Reading side-chain swaps in an antibody against an ABM domain protein

The target is an ABM domain-containing protein from Pseudomonadota, and the sequence used here may be one domain of it. The site spans a helical stretch, a short loop and neighbouring strands.

Target sequence: MIIVLGHVDIAPSDVDDFLNDIEAINPANKAGSGCLSYAVAIANRKAARLLVAERWQDQPSLSAHLARRETGAFVGKWSDRMQGEVLKYDAANERPLMA

Starting antibody Fv: VH: QVQLQQWGAGLLKPSETLSLTCAVYGGSLSSYLWSWIRQPPGKGLEWIGEISHNGYTNYNPSLKSRVTMSVDTSKNQFSLKVSSVTAADTAVYFCARGTGILGQIGVWGKGTTVTVSS VL: QSVLTQPPSASGTPGQRVSISCSGSSSNLEYMAVWWYQQLPGTAPKLLIFSNDLRPSGVPDRFSGSKSGTSASLAISGLRSEDEADYYCAAKNYDTGLLVFGTGTKVTVL

A model of the two together, with the target as the first chain:
């Protein structure tokens, strides 16, 4: 399983457009995408910091998402208008928090 | 907009270490992958590798044993070293910015000519 | 090593369409994005196409890209004298993070 965690910082005036655009490419809207969960949320409204939390079945599923035209268009629009750090991790042994 | 300025020694002898630096103006090192690409005279482009601001590196397997890249976040710079150079390392070397998500390279430095004497 | 093969040259007259192929030695282009670069003499490369067929802002729509199976193509429609340059495909493998440039194509406007 692949976990993607991090944050992006954007101009405060761009928050609504950014959230709309990233929802339009949300891979959880596609059956068979291999996306287990996908969340982008406001962490600090004043600074316009957004948190990114994604869970992917495997690396090929994440790679297919990154290679989609719609993902490329999103990145083309936003890459010069955002900063931050988004990292991926290999994860194993998933279990309920109290196990 | 983001601008890349690069420098380093342009004339080397065989067995020396190539050392190049790229300074980033008008932007941060974070959220991006930073690349070195070279072009031997009259030949095509060769990707050398990439580095992130937190020190993640990925190198062309054909060069990996001789290549080291580094970041100096306090100076907003990233660097390339190529050890044990030969005449085959004679090229124009470019620093460049890729996106941190898809990695497409859209901002390039002007290039530094490195010549390895025989 | 993976190699992206391009024809060494292509030519056309002004107003014609020129196509440049880019073929991999690997059958796994399905999980890779193809990019295209224009390099004018004495300059750094310029991104023309990313993610197979997307154009950055400021790139004319007479440049188009496509990908099918193990190959990709750049087309230049309405060829102009300023299009005389070297053109490189590139492929990013998102599983490994490795980037490979094509062998390059010199486009001549006759």
């Amino acid at each position: 399983m692949i976990i993607v965690l991090g944050h992006v910082d954007i101009a405060p005036s761009d928050v609504d457009d950014f959230l709309n655009d990233i929802e339009a490419i949300n891979p959880a809207n596609k059956a068979g995408s291999g996306c287990l969960s996908y969340a982008v949320a406001i962490a600090n409204r004043k600074a316009a910091r957004l948190l990114v939390a994604e869970r992917w079945q495997d690396q090929p599923s994440l790679s297919a998402h990154l290679a989609r035209r719609e993902t490329g268009a999103f990145v083309g629009k936003w890459s010069d208008r955002m900063q931050g750090e988004v990292l991926k991790y290999d994860a194993a042994n998933e279990r309920p928090l109290m196990a | 907009q983001v601008q890349l300025q690069q420098w380093g020694a342009g004339l080397l002898k065989p067995s020396e270490t190539l050392s190049l630096t790229c300074a980033v103006y008008g932007g941060s090192l974070s959220s991006y992958l930073w690349s070195w690409i070279r072009q031997p005279p009259g030949k095509g482009l060769e990707w050398i590798g990439e580095i992130s601001h937190n020190g993640y590196t990925n190198y062309n397997p054909s060069l990996k044993s001789r290549v080291t890249m580094s970041v100096d976040t306090s100076k907003n710079q990233f660097s390339l070293k190529v050890s044990s150079v030969t005449a085959a390392d004679t090229a124009v070397y470019f620093c460049a910015r890729g996106t941190g998500i898809l990695g497409q390279i859209g901002v390039w430095g002007k290039g530094t000519t490195v010549t390895v004497s025989s | 090593q993976s190699v992206l093969t391009q024809p060494p040259s292509a030519s056309g007259t002004p107003g014609q369409r020129v196509s440049i192929s880019c073929s991999g030695s690997s059958s796994n282009l399905e999980y890779m994005a193809v990019w295209w670069y224009q390099q004018l003499p004495g300059t750094a490369p310029k991104l023309l196409i990313f993610s197979n067929d997307l154009r950055p802002s400021g790139v004319p729509d007479r440049f188009s890209g496509s990908k099918s199976g193990t190959s990709a193509s750049l087309a230049i429609s309405g060829l102009r004298s300023e299009d005389e340059a070297d053109y490189y495909c590139a492929a990013k493998n998102y599983d490994t993070g490795l980037l490979v440039f094509g062998t390059g194509t010199k486009v001549t406007v006759l």

Residues are numbered sequentially along each chain. Every structure and verdict here comes from computation, not from measurement. Each mutant is compared with the template, meaning the best design so far.

In the starting model, heavy-chain I101 and L102 rest on the target's helical surface around V75, while heavy-chain S31 and H53 meet the target strand at G84 and E85. Salt bridges join heavy-chain R97 to target D80 and light-chain D53 to target R69.

What does light-chain D53R do in CDR-L2?

Prediction: The mutant is a far poorer predicted binder. The aspartate pairs with target R69, and an arginine would put like charges together. Repulsion is a plausible cause, though the mutant has no reliable pose to confirm it.

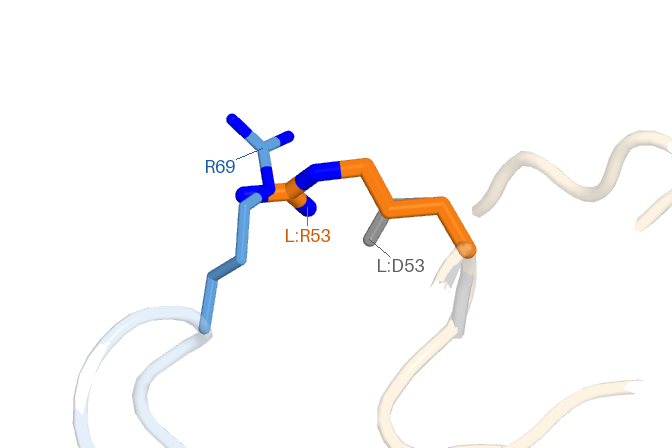
Light-chain D53R is overlaid on the earlier pose near target R69, with the old side chain gray, the new one orange and the target blue. These views use one predicted model apiece and draw its polar contacts as dashes; some don't hold up in repeat predictions, and the text doesn't count them.

How does heavy-chain S30L fare in CDR-H1?

Prediction: Predicted binding is about the same. Serine only grazes target Q83 and G84, and leucine grazes G84, so the larger side chain seems to find little to cover.

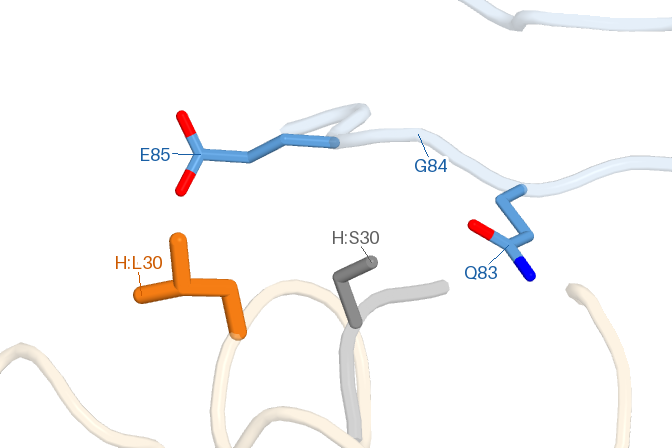
Heavy-chain S30L is shown with target Q83, G84 and E85.

What if heavy-chain S31A in CDR-H1 and I101P in CDR-H3 come with light-chain D95E in CDR-L3?

Prediction: This is a comparable predicted binder. Alanine still touches target G84 but loses the hydrogen bonds to it, proline meets target V86 in place of V75, and glutamate drops the aspartate's hydrogen bond to target S63. The contacts do not explain why these losses cost so little.

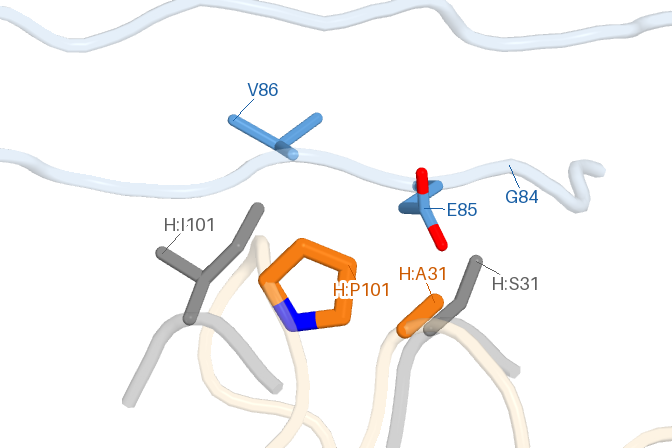
Heavy-chain S31A and I101P appear near target G84, E85 and V86, with the old binder overlaid on the new pose.

What comes of heavy-chain S31Y and H53Y, the latter in CDR-H2, together with light-chain D53Q?

Prediction: The result is a poorer predicted binder. The original residues hydrogen-bond to target G84 and E85 and pair with target R69, whereas the mutant cannot be placed with confidence. Bulky rings at the strand or the lost charge could be responsible.

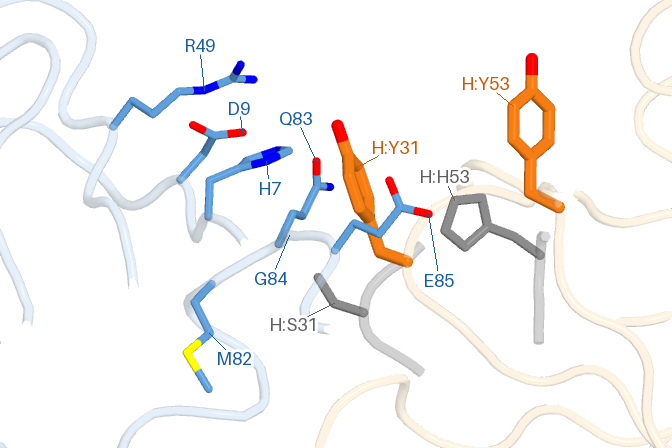
Heavy-chain S31Y and H53Y are shown among target residues including Q83, G84 and E85.

And light-chain D53Y on its own?

Prediction: It is a poorer predicted binder. Tyrosine adds bulk and cannot form the salt bridge to target R69, which may explain the decline, but its own contacts are uncertain.

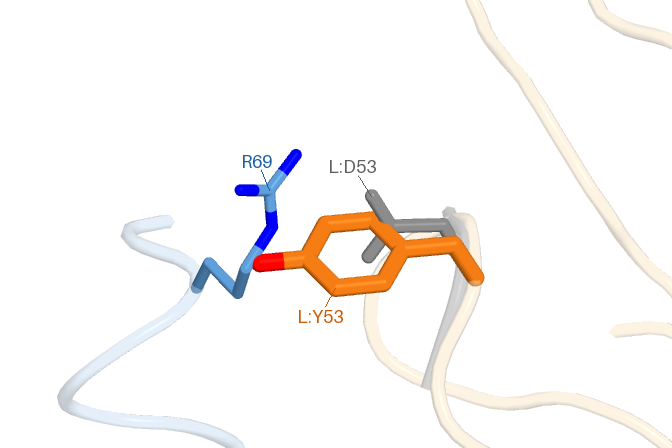
Light-chain D53Y is overlaid on the earlier pose beside target R69.

What follows from heavy-chain S28G in CDR-H1?

Prediction: Modelled binding hardly moves. Serine merely brushes target Q83 and glycine makes no lasting contact, so there is apparently little to lose.

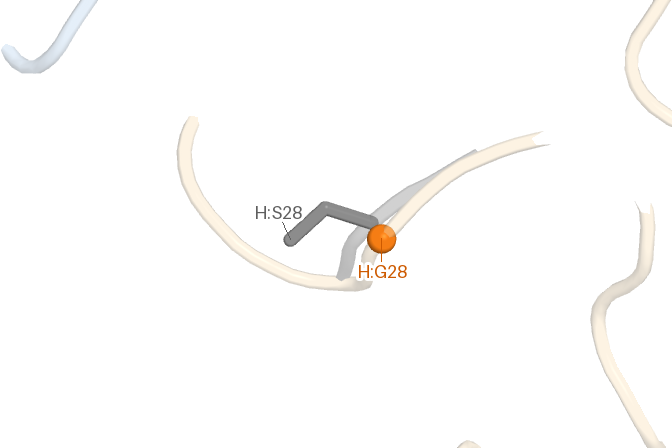
Heavy-chain S28G is shown with the old binder overlaid on the new pose.

How does heavy-chain S30H compare?

Prediction: The mutant is a similar predicted binder. Histidine, like leucine before it, only skims target G84, suggesting that this position lies at the rim of the interface.

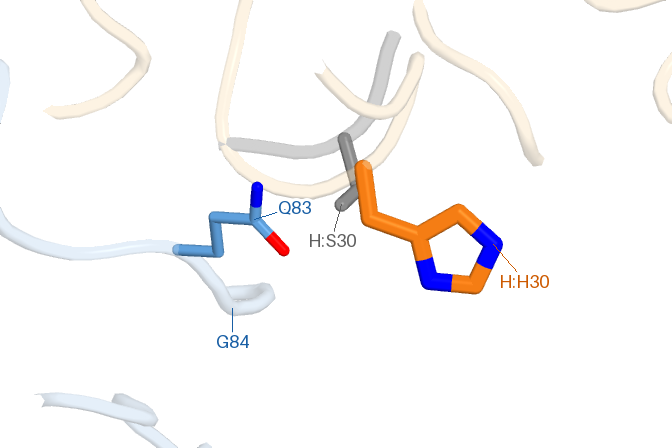
Heavy-chain S30H is shown with target Q83 and G84.

What happens with light-chain Y94L in CDR-L3?

Prediction: Predicted binding stays level. Leucine covers target S63, L66 and A67 as tyrosine does, and its backbone hydrogen-bonds to target Q59 and S63. The aromatic ring seems dispensable, though the template keeps it.

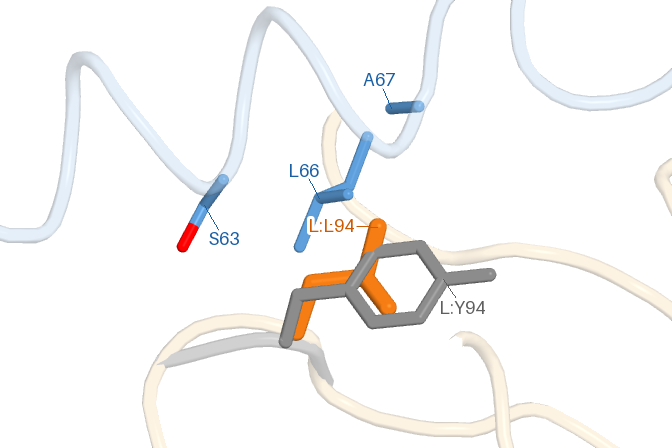
Light-chain Y94L is shown with target S63, L66 and A67.

What about light-chain Y94T?

Prediction: Threonine makes a poorer predicted binder. No dependable pose emerges. Since tyrosine and leucine both serve, threonine is probably too short or too polar to cover the patch around target L66.

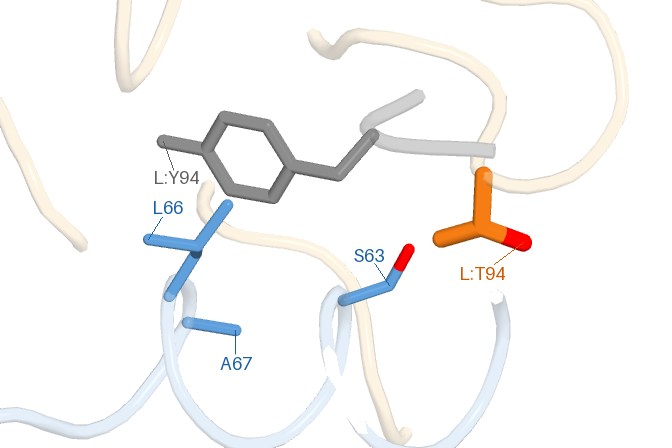
Light-chain Y94T is shown with target S63, L66 and A67.

What does heavy-chain N54R do in CDR-H2?

Prediction: The mutant is a better predicted binder. Asparagine scarcely reaches target E85 and L87, while the longer, positive arginine forms a salt bridge with E85. That pairing likely outweighs the packing lost between heavy-chain S31 and target G84. The swap joins the template.

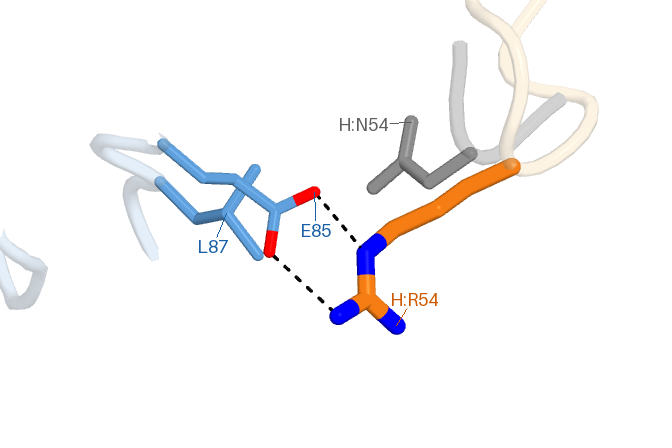
Heavy-chain N54R is shown with target E85 and L87.

How does heavy-chain Q104I fare in CDR-H3?

Prediction: This is a far better predicted binder, and it becomes the template. Both side chains only graze target V75, so direct contact does not explain the gain. Elsewhere, heavy-chain S31 gains packing and a hydrogen bond with target Q83, and heavy-chain Y32 gains a hydrogen bond to target D80. Isoleucine may act indirectly, by changing how the loops sit.

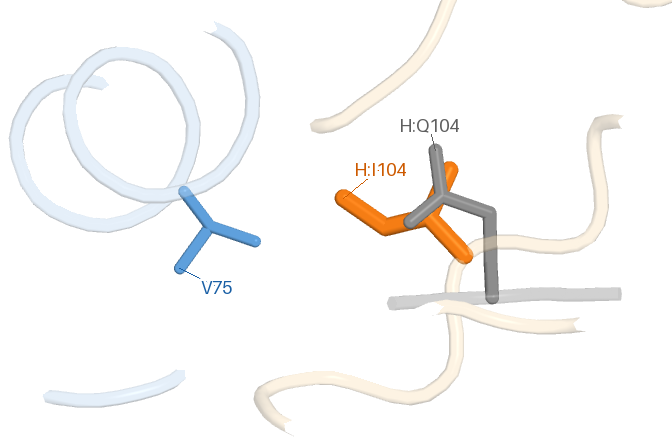
Heavy-chain Q104I is shown with target V75.

What if heavy-chain T99V and G100M in CDR-H3 are combined with light-chain Y31I in CDR-L1?

Prediction: Together they give a better predicted binder, and all three enter the template. Where glycine has no stable contact, methionine lies against target V8, M82, Q83 and G84. Valine keeps threonine's contact with target S79 but not V75, and isoleucine gives up tyrosine's packing against target P60 and A64, only brushing A67. The flexible, nonpolar methionine is a tempting explanation, but no mutant isolates it.

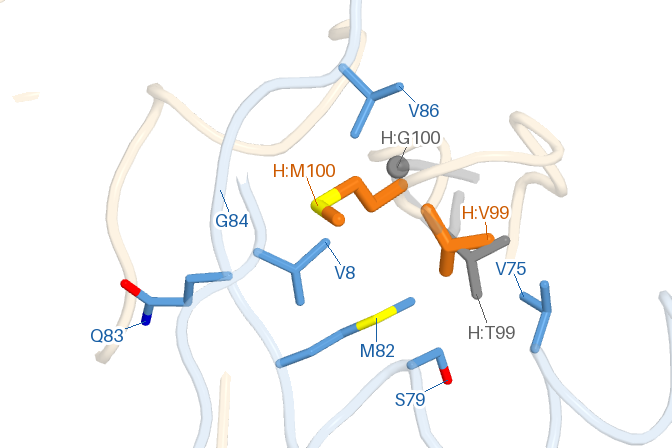
Heavy-chain G100M and T99V are shown among target residues including V8, V75, S79 and M82.

What does heavy-chain S30K do on this template?

Prediction: Expected binding is essentially unchanged. Serine lightly touches target G84 and E85, while lysine skims Q83 and forms no salt bridge, again consistent with a rim position.

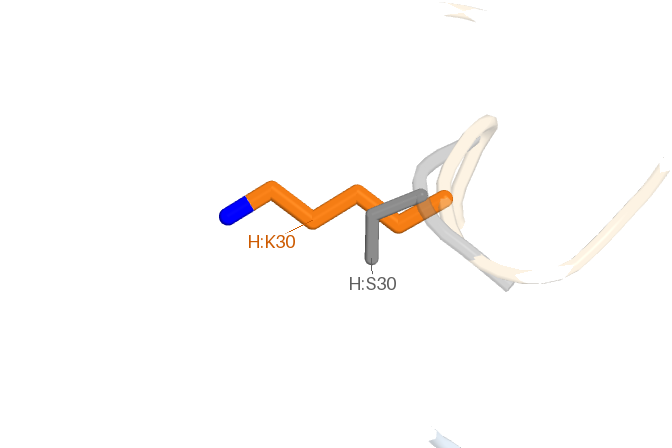
Heavy-chain S30K is shown with no target residue near enough to draw.

And light-chain D53S?

Prediction: It is an equivalent predicted binder. Serine replaces the salt bridge to target R69 with a hydrogen bond. On this template, at least, a small polar partner seems sufficient without the charge. The template retains aspartate.

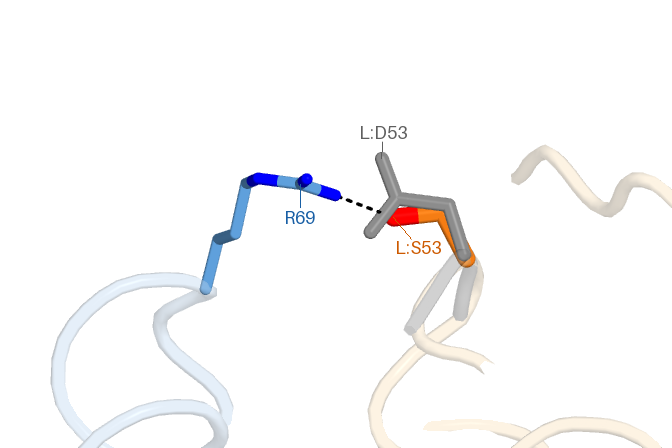
Light-chain D53S is shown with target R69.

What comes of heavy-chain S31Y and I101F with light-chain D53W?

Prediction: The combination is a far poorer predicted binder. Phenylalanine keeps isoleucine's contacts with target V75 and V86 and adds V8, M82 and G84. However, tyrosine loses serine's hydrogen bond to the target G84 backbone, tryptophan touches target R69 without pairing with its charge, and heavy-chain R97 loses its salt bridge to target D80. Wider packing apparently cannot repay these polar losses, though no single swap can be blamed.

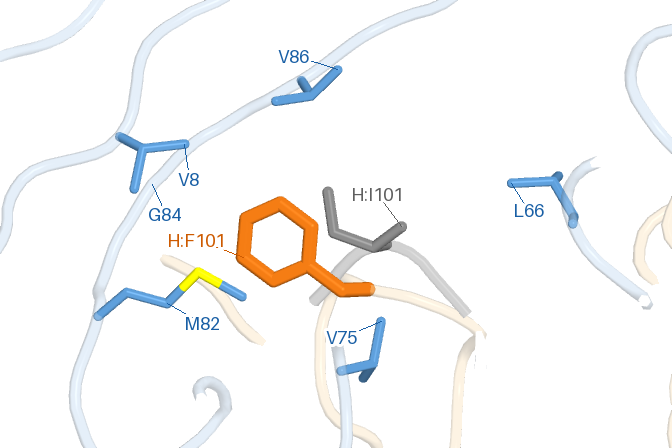
Heavy-chain I101F is shown with target V8, L66, V75, M82, G84 and V86.

How does light-chain S51W fare in CDR-L2?

Prediction: The mutant is a poorer predicted binder. Serine just brushes target G72, whereas tryptophan covers target A67, T71, G72 and V75 and hydrogen-bonds to the backbone of L66 and R68. Meanwhile, heavy-chain V99 loses target S79, and heavy-chain M100 loses target V8 and Q83. The large ring may win its contacts by displacing CDR-H3.

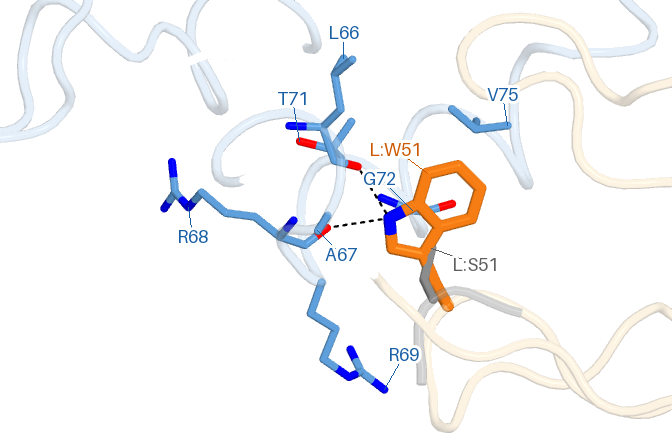
Light-chain S51W is shown among target residues including L66, R68, T71 and G72.

What happens when heavy-chain M100Y and L102M in CDR-H3 accompany light-chain D53W?

Prediction: This is a far poorer predicted binder. Tyrosine leaves the patch around target V8 and M82 for E85, V86 and L87. Heavy-chain M102 keeps target L66 and V75 but loses T71, and tryptophan again forfeits the salt bridge to target R69. Any of these could contribute.

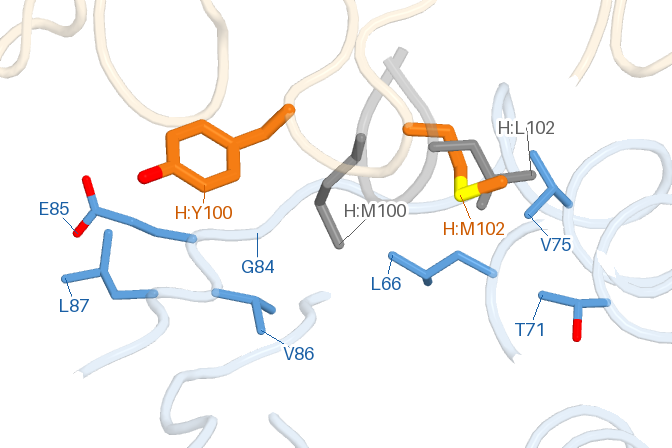
Heavy-chain M100Y and L102M are shown among target residues including L66, V75, E85 and V86.

The best design overall carries heavy-chain N54R, T99V, G100M and Q104I with light-chain Y31I. It is a far better predicted binder than the start, and its interface is modelled with confidence.

Final sequence: VH: QVQLQQWGAGLLKPSETLSLTCAVYGGSLSSYLWSWIRQPPGKGLEWIGEISHRGYTNYNPSLKSRVTMSVDTSKNQFSLKVSSVTAADTAVYFCARGVMILGIIGVWGKGTTVTVSS VL: QSVLTQPPSASGTPGQRVSISCSGSSSNLEIMAVWWYQQLPGTAPKLLIFSNDLRPSGVPDRFSGSKSGTSASLAISGLRSEDEADYYCAAKNYDTGLLVFGTGTKVTVL

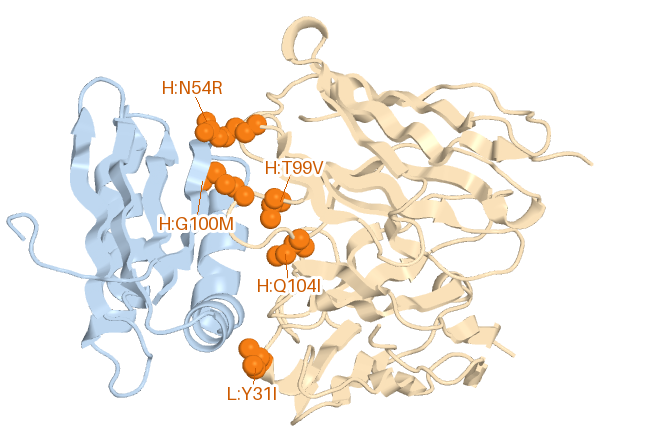
The whole final complex has the target in pale blue, the binder in pale orange and the side chains that differ from the start as orange spheres.

Against this target, the predictions favor a nonpolar CDR-H3, with heavy-chain V99, M100, I101 and L102 covering target S79, V8, M82, V86, V75 and L66, and isoleucine at heavy-chain 104 helping despite little contact. Around that core they favor matched polar partners: heavy-chain R54 for target E85, heavy-chain R97 for target D80, and a small aspartate or serine at light-chain 53 for target R69. Light-chain 94 suits tyrosine or leucine, heavy-chain 31 appears best kept small, and heavy-chain 28 and 30 tolerate the swaps tried.

The predictions disfavor arginine or an aromatic ring at light-chain 53, tryptophan at light-chain 51 and threonine at light-chain 94. A bigger side chain is best judged by what it costs elsewhere as well as by what it touches.